How do you bind a protein surface where greasy side chains lie right among charged ones? That is the problem posed by archaeal translation initiation factor 1A. The site spans several strands and nearby loops, mixing valine and leucine with arginine, lysine and acidic residues. A binder has to cover nonpolar surface while leaving those charges with water or a partner.

The target sequence: MPKKKYKSHEVIEIKDVRVPIEGEVLGVVERMVGNDKLVVNCTDGKTRLARIRGKFKKKVWIRNGDIVLVAPWDFQDDRADIVWRYNEGEVKWLKSRGYLSGLNV

The starting binder, a nanobody: QVQLVESGGGLVQPGGSLRLSCAASRSISSFFSMGWYRQAPGKERESVASHVSFGGTNYADSVKGRFTISRDNAKNTVYLQMNSLKPEDTAVYYCTTLLFDGDPKSWGQGTQVTVSS

Structure prediction before any mutation:
Amino acid sequence: MPKKKYKSHEVIEIKDVRVPIEGEVLGVVERMVGNDKLVVNCTDGKTRLARIRGKFKKKVWIRNGDIVLVAPWDFQDDRADIVWRYNEGEVKWLKSRGYLSGLNV
Amino acid sequence: QVQLVESGGGLVQPGGSLRLSCAASRSISSFFSMGWYRQAPGKERESVASHVSFGGTNYADSVKGRFTISRDNAKNTVYLQMNSLKPEDTAVYYCTTLLFDGDPKSWGQGTQVTVSS
Repeated sequence: MPKKKYKSHEVIEIKDVRVPIEGEVLGVVERMVGNDKLVVNCTDGKTRLARIRGKFKKKVWIRNGDIVLVAPWDFQDDRADIVWRYNEGEVKWLKSRGYLSGLNV
Repeated sequence: QVQLVESGGGLVQPGGSLRLSCAASRSISSFFSMGWYRQAPGKERESVASHVSFGGTNYADSVKGRFTISRDNAKNTVYLQMNSLKPEDTAVYYCTTLLFDGDPKSWGQGTQVTVSS
């Protein structure tokens, strides 16, 4: 079977560290505002009011200074959903690959 | 419900200036964000300038250095100073706000800005 030359499936995400895809952006939690809302400073230079859904909130504890992945809302680009929270090892990986440039972290 | 009243639009020559105003029916200290979007004929609505609590001021690249957003908390009013206007700035400009509760954005009715020689 001939080898395919390709941008290749999944090679982009190394060691299970989730990276942004279309419609997603990385950010740092600036401040908690209420139980399910966060102010997130994002790598695209925008600050968004992000929402944690209850199911995700039950699984992880998010704090000021955490690195998160958010999905901005259609037609309300200053709103977003939290889709992932990174642990310390994942943050180090992201930093080493330049994903967090533009954030003051 | 937040009521937003825009003013200051009009017809201006290229290189001219306009100042848009947006008066809000509530204290603007309760807003997560307030700012300006614009929509030109046949184009999608785009963010122009915004002030975001805990996030400072943002500008679209196309207006950076020419437009300045500001606010007067005592008057519950947001301003957009538009300098060095170009024909491509022609659009309906909308004032917008978002409360911390995450309600849908409030929008004004818009004010027309036309830059034409």

Residues are numbered sequentially along each chain, not by an antibody scheme. All structures and outcomes here are computed rather than measured, and real binding may differ.

At the start, the binder's Phe32 in CDR1 lies across target Val39, Thr47, Arg48 and Leu49. CDR2 contributes Val52 and Phe54, while CDR3 reaches target Val33, Asp78 and Arg79. Each step mutates the best design so far and is compared with it.

## Step 1: P104G

Does P104G affect binding? It seems to: predicted binding improves. The binder's Pro104 in CDR3 has no steady target contact, and glycine only grazes target Gln76. However, binder Phe100 and Gly102 gain backbone hydrogen bonds to target Lys37, suggesting that removing the rigid proline lets the loop settle. P104G is kept.

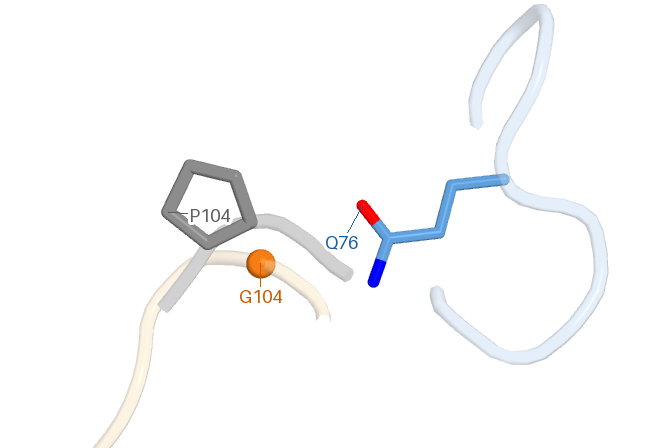
P104G beside target Gln76, with the old side chain in gray, the new in orange and target residues in blue. Here and below, any dashes link polar atoms that lie close in one sampled model; the discussion ignores those that don't recur across predictions.

## Step 2: F32L and D103Y

If we introduce F32L and D103Y, does binding go down? Yes, it is predicted to drop sharply. Binder Phe32 covers the target patch around Val39 and Leu49, and binder Asp103 makes a backbone hydrogen bond to target Arg79. The variant cannot be placed reliably. Leucine may cover that patch poorly, but either mutation could be responsible.

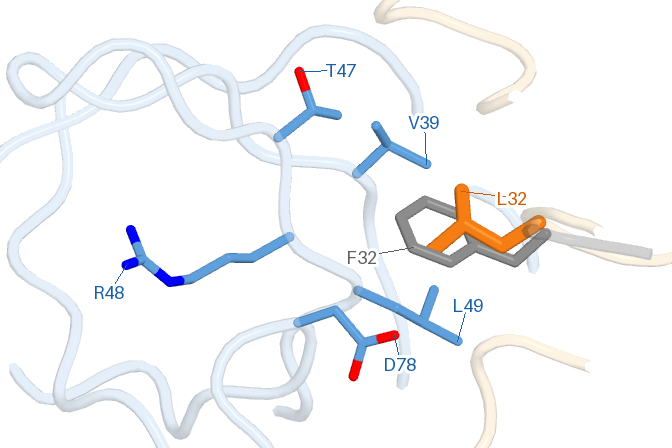
F32L, overlaid on the earlier pose, with target Val39, Thr47, Arg48, Leu49 and Asp78.

## Step 3: L99F and F100N

Gain, loss or no change from L99F with F100N? A large predicted loss. Binder Leu99 only brushes target Leu49, while Phe100 rests against target Val33. No convincing complex emerges afterward. Asparagine may be too small and polar for this spot, or the new ring at 99 may crowd the loop.

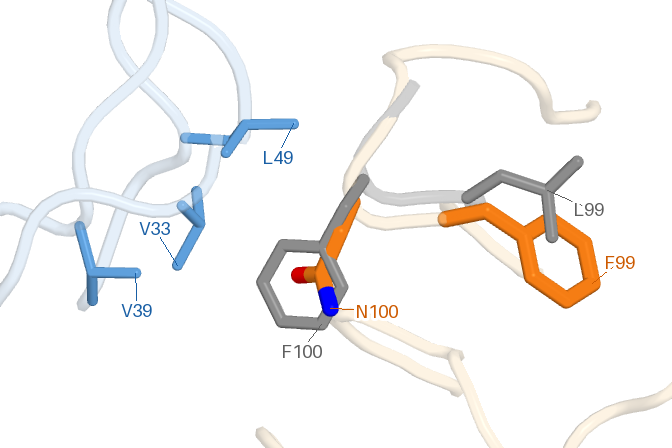
L99F and F100N with target Val33, Val39 and Leu49.

## Step 4: G55L

After G55L, how does the binder compare with the best design so far? It is predicted to bind far worse. Binder Gly55 lightly touches target Thr47, and with leucine the binding orientation becomes uncertain. CDR2 may need glycine's small size or its unusual backbone angles here.

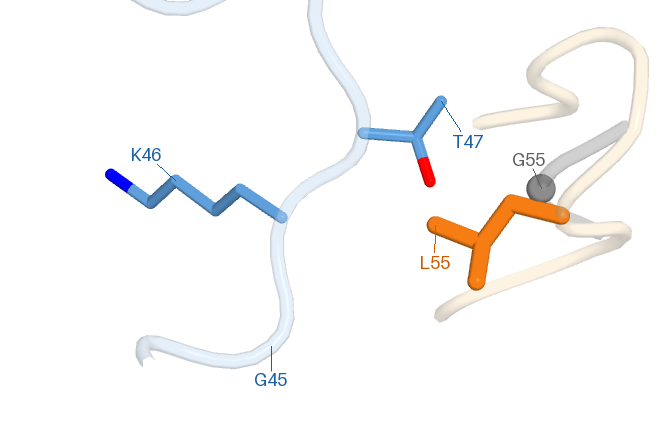
G55L with target Gly45, Lys46 and Thr47.

## Step 5: F54G

Would the F54G variant lose grip on the target? Yes, its modelled grip loosens. Binder Phe54 lies against target Glu30, Arg31 and Val39. Glycine has no side chain to cover that surface, which probably explains why the variant finds no clear position.

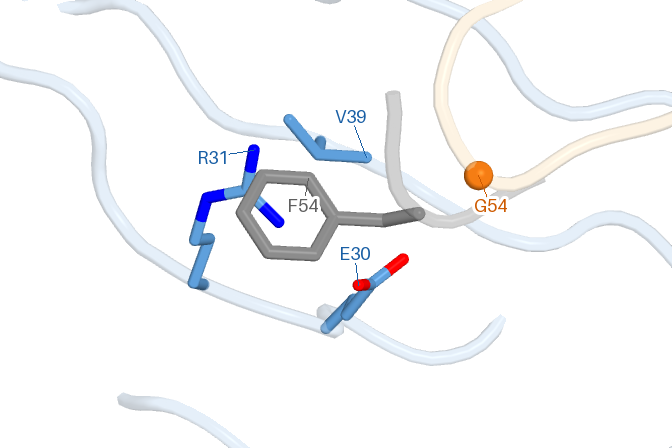
F54G with target Glu30, Arg31 and Val39.

## Step 6: L99F and F100K

Is L99F with F100K harmful or helpful? Very harmful, by prediction. Lysine brings a charge to where the binder's ring met target Val33, and the fit is unresolved. Because this variant shares L99F, beside target Leu49, with step 3, neither loss can be pinned on position 100.

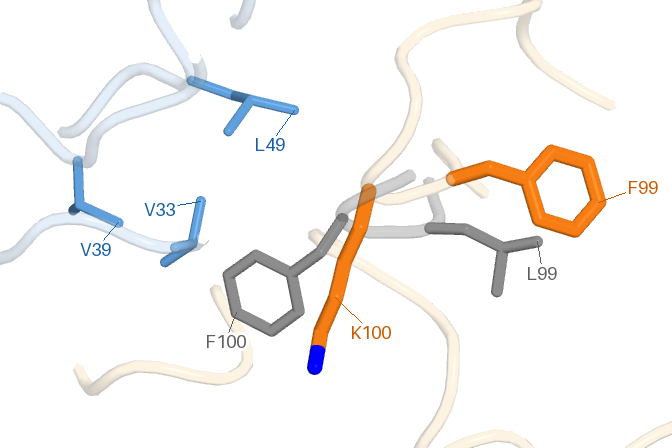
L99F and F100K with target Val33, Val39 and Leu49.

## Step 7: F54L and G55N

Do F54L and G55N affect binding? They seem to: computed binding weakens greatly, leaving no dependable arrangement. Leucine stays hydrophobic but lacks the flat ring that met target Arg31 and Val39, while asparagine adds bulk near target Thr47. Both positions have already proved sensitive, so both could contribute.

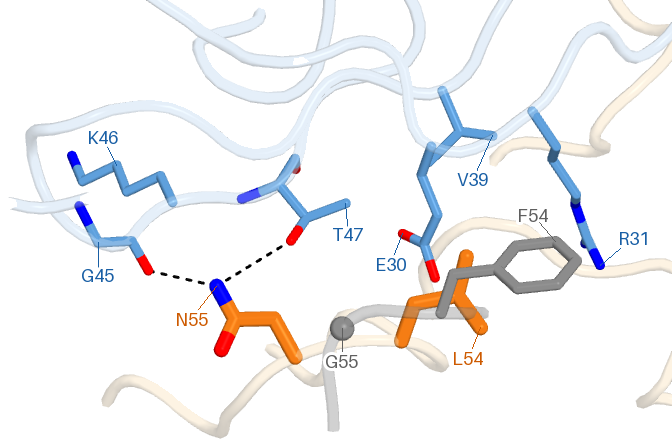
F54L and G55N with target Glu30, Arg31, Val39, Gly45, Lys46 and Thr47.

## Step 8: F54Q

If we introduce F54Q, does binding go down? Yes, it is expected to drop. Glutamine could in principle hydrogen-bond to target Glu30 or Arg31, but no trustworthy placement appears. A flexible amide seems a poor substitute for a ring covering target Val39.

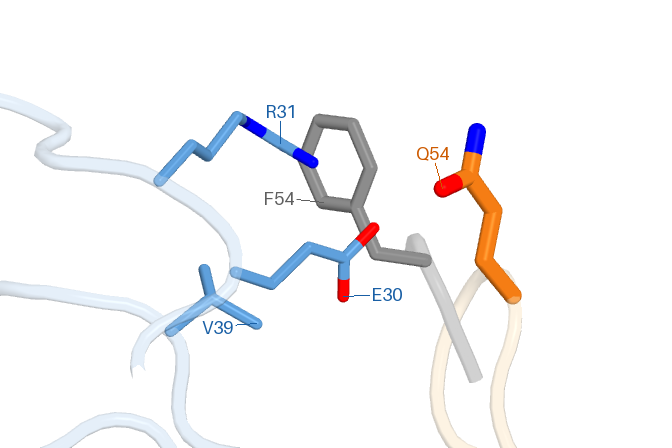
F54Q with target Glu30, Arg31 and Val39.

## Step 9: N58K and G102S

Gain, loss or no change from N58K with G102S? A predicted gain. Binder Asn58 has no lasting target contact, whereas the longer lysine hydrogen-bonds to the backbone of target Gly45. Binder Ser102 retains glycine's backbone hydrogen bond to target Arg79 but loses the one to Lys37. Next door, binder Asp103 gains packing against target Trp73 and a backbone hydrogen bond to Gln76. The credit cannot be divided, and both mutations carry forward.

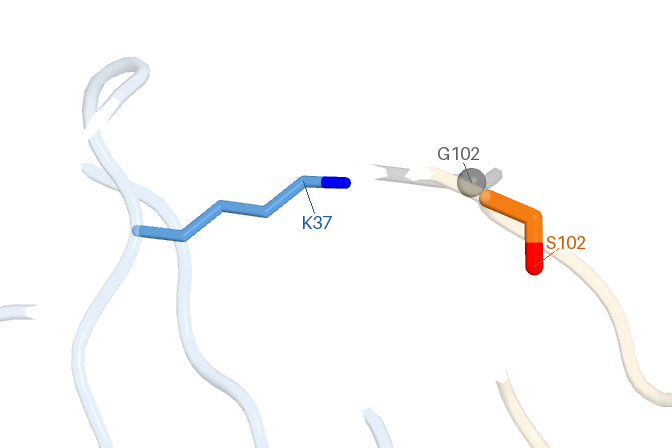
G102S with target Lys37.

## Step 10: F54D

After F54D, how does the binder compare with the best design so far? It is predicted to bind far worse. The aspartate still touches target Arg31 and Val39 and even forms a salt bridge with Arg31. Hydrogen bonds also appear from binder Ser33 to target Asp78 and from binder Ser102 to target Lys37. Those contacts alone do not explain the loss. Plausibly, giving up the ring and placing a negative charge near target Val39 and Glu30 costs more than they repay.

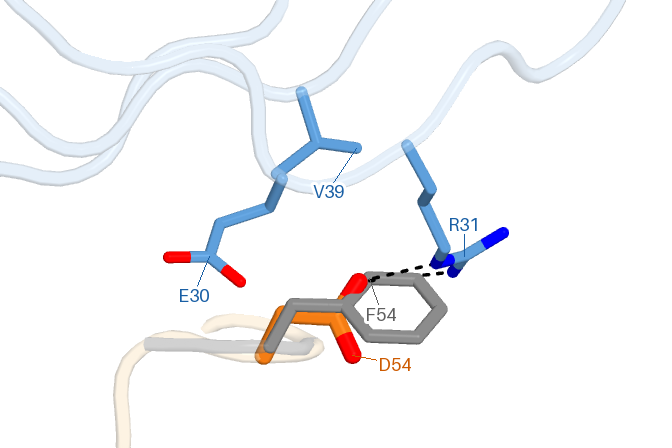
F54D with target Glu30, Arg31 and Val39.

## Step 11: F100Y and D101N

Would a variant with F100Y and D101N lose grip? Yes, its modelled grip loosens. Like phenylalanine, binder Tyr100 sits against target Val33 and Leu49 and makes a backbone hydrogen bond to Lys37. Binder residue 101 skims that lysine before and after. The contacts offer no explanation, though neutralizing Asp101 could weaken an electrostatic attraction.

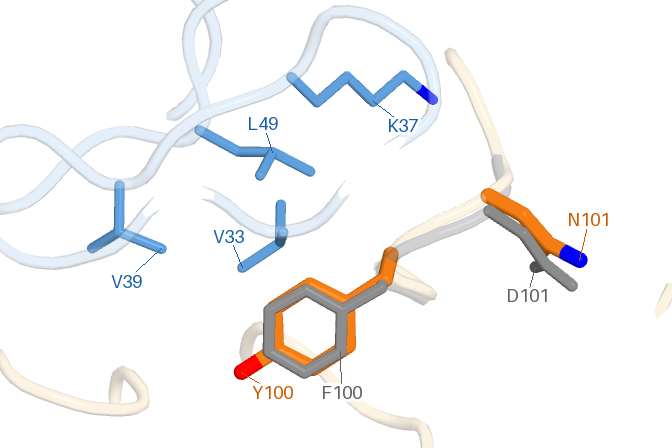
F100Y and D101N with target Val33, Lys37, Val39 and Leu49.

## Step 12: F100Y

Is F100Y alone harmful or helpful? Neither, apparently: predicted binding is about the same. Contacts with target Val33, Leu49 and Lys37 persist, although binder Asp103 loses its backbone hydrogen bond to target Gln76. The added hydroxyl seems tolerated, which points to D101N as the likely liability in step 11. The binder keeps Phe100.

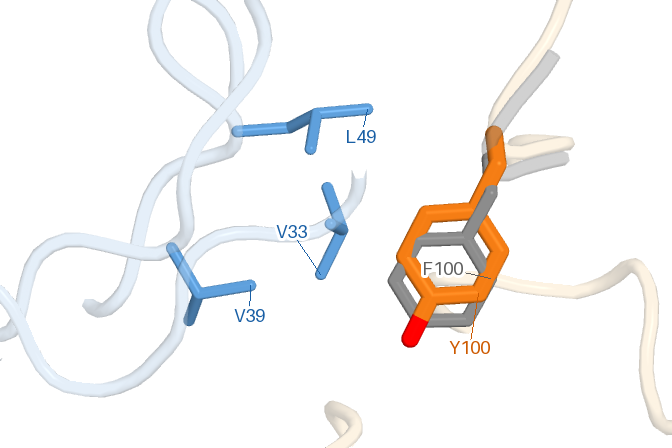
F100Y with target Val33, Val39 and Leu49.

## Step 13: F54R

Does F54R affect binding? It seems to: predicted binding weakens severely. Arginine might have paired with target Glu30, but the variant has no well-defined position. Repulsion from target Arg31 may add to the cost of removing the ring from Val39.

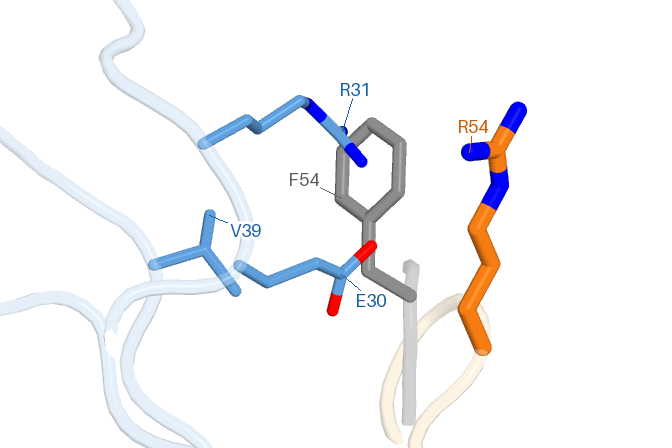
F54R with target Glu30, Arg31 and Val39.

## Step 14: V52T and G104P

If we introduce V52T and G104P, does binding go down? Yes, computed binding falls steeply. Binder Val52 presses on target Thr47 and Gly104 grazes target Gln76, but their replacements cannot be located with confidence. The restored proline is the natural suspect after step 1, though this pair cannot establish that.

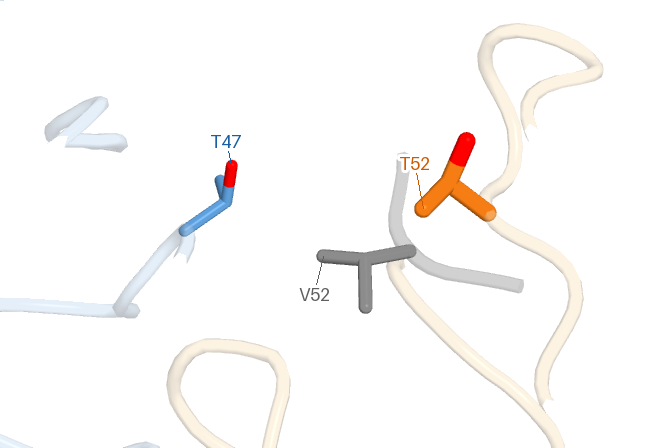
V52T, overlaid on the earlier pose, with target Thr47.

## Step 15: F32Y and V52I

Gain, loss or no change from F32Y with V52I? A large predicted loss, with no reliable docking. Binder Phe32 and Val52 both contact target Thr47, and each mutation adds a little bulk. This region may be too snug for an extra hydroxyl, an extra carbon or both.

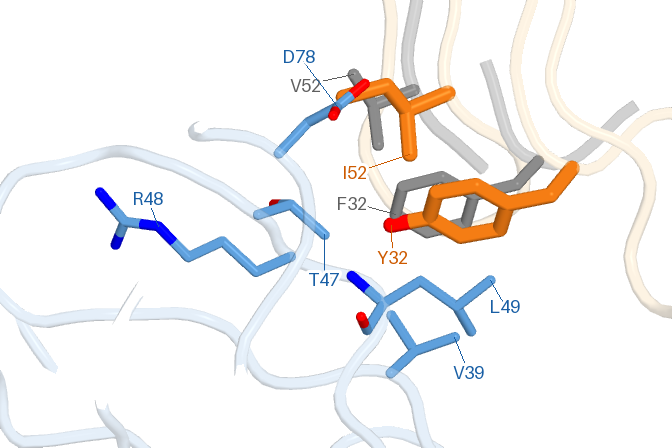
F32Y and V52I with target Val39, Thr47, Arg48, Leu49 and Asp78.

## Step 16: V52T and G104D

With V52T and G104D, how does the binder compare with the best design so far? It is predicted to bind comparably. Threonine, shaped much like valine, maintains the contact with target Thr47, and Asp104 brushes target Phe75 and Gln76. Binder Lys105 gains packing against Gln76, while binder Asp103 loses its backbone hydrogen bond there. Neither mutation is kept.

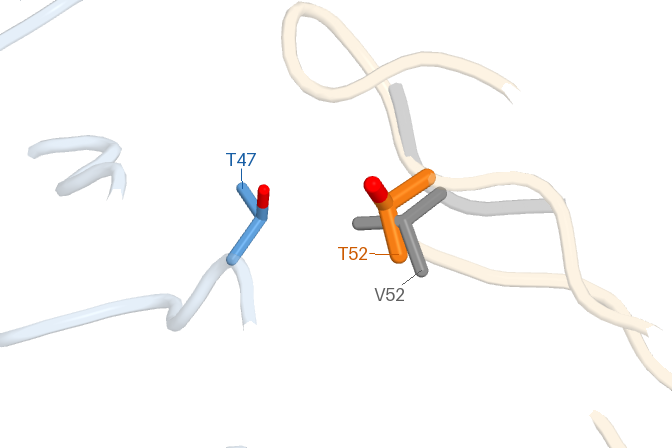
V52T with target Thr47.

## Step 17: G104P

Would the G104P variant lose grip? Yes, its modelled grip loosens dramatically. Binder Gly104 hardly contacts target Gln76, yet proline leaves the whole placement in doubt, enough to account for step 14. Since aspartate is tolerated in step 16, the likely problem is proline's constrained backbone rather than a strict need for glycine.

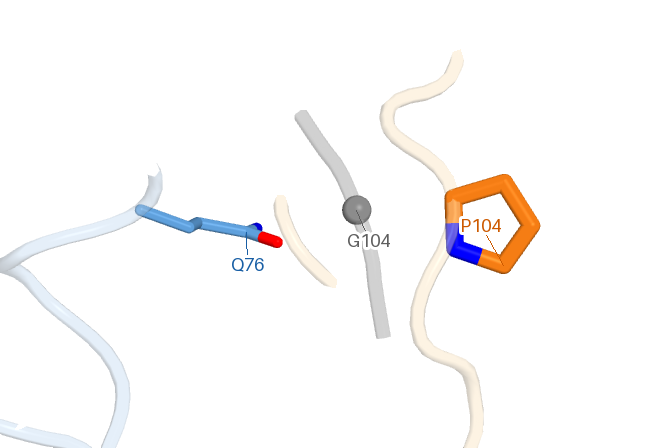
G104P with target Gln76.

## Step 18: S33G and L99E

Is S33G with L99E harmful or helpful? Very harmful, the prediction suggests. Binder Ser33 and Leu99 make only glancing contacts with target Asp78 and Leu49, respectively, and the variant has no credible fit. Glycine might loosen CDR1, or glutamate might sit badly beside a nonpolar patch.

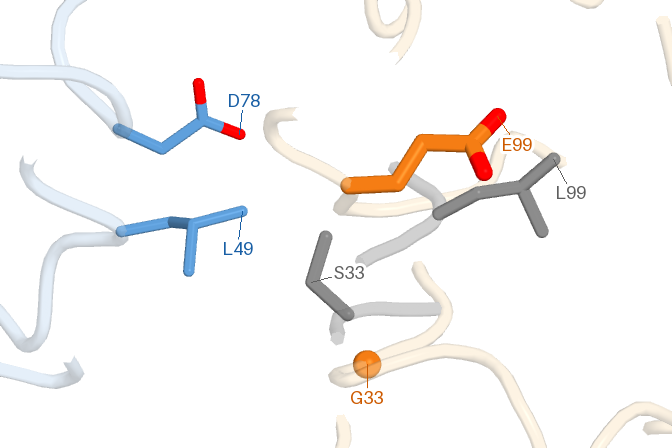
S33G and L99E, overlaid on the earlier pose, with target Leu49 and Asp78.

## Step 19: S33V

Does S33V affect binding? It seems to: predicted binding improves. Where the binder's serine only skims target Asp78, valine packs against it, and binder Leu98 gains contacts with target Gln76 and Asp78. Binder Phe54 loses touch with target Glu30, and binder Asp103 loses its backbone hydrogen bond to Gln76. Better filling of the space apparently outweighs both, even beside a charged residue. S33V is kept.

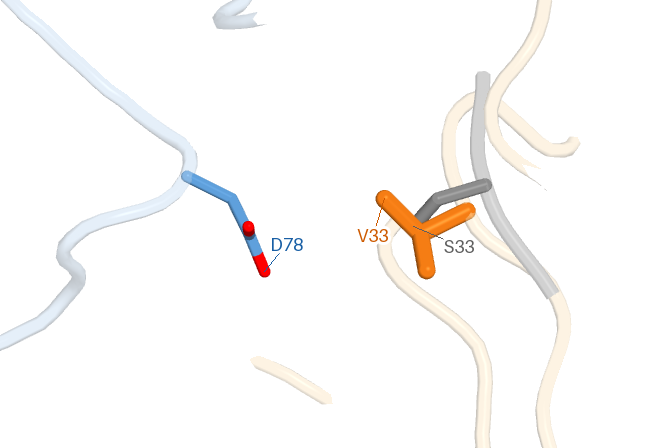
S33V with target Asp78.

## What this target wants

The best design overall carries S33V, N58K, G102S and P104G. It is predicted to bind far better than the start, with moderate confidence in its interface.

Its sequence: QVQLVESGGGLVQPGGSLRLSCAASRSISSFFVMGWYRQAPGKERESVASHVSFGGTKYADSVKGRFTISRDNAKNTVYLQMNSLKPEDTAVYYCTTLLFDSDGKSWGQGTQVTVSS

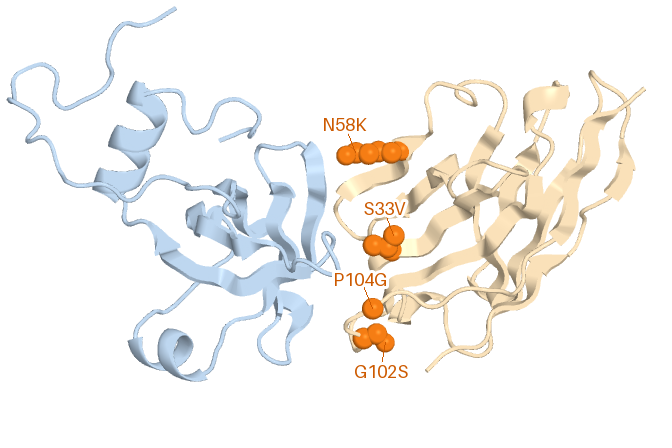
The final complex, with the target in pale blue, the binder in pale orange and side chains that differ from the start as orange spheres.

The predictions favor aromatic rings over the target's strands: binder Phe32 on target Val39, Thr47, Arg48 and Leu49, Phe54 on target Arg31 and Val39, and phenylalanine or tyrosine at 100 on target Val33 and Leu49. Compact side chains fill in around them, with binder Val33 against target Asp78 and a valine-sized residue at 52 against target Thr47. Binder Leu98 covers target Gln76, Asp78 and Arg79.

Polar contacts complete the favored interface. Binder Lys58 reaches the backbone of target Gly45, Ser102 makes a backbone hydrogen bond to target Arg79, and binder Asp103 and Lys105 form salt bridges with target Arg79 and Asp78, respectively.

In the binder, the predictions argue against proline at 104, bulk at 55 and probably neutralizing Asp101. Changes at 32 and 99 also fare badly, though they are only tested alongside other mutations. Most consistently, the predictions favor keeping the ring at 54, even when a replacement offers a salt bridge.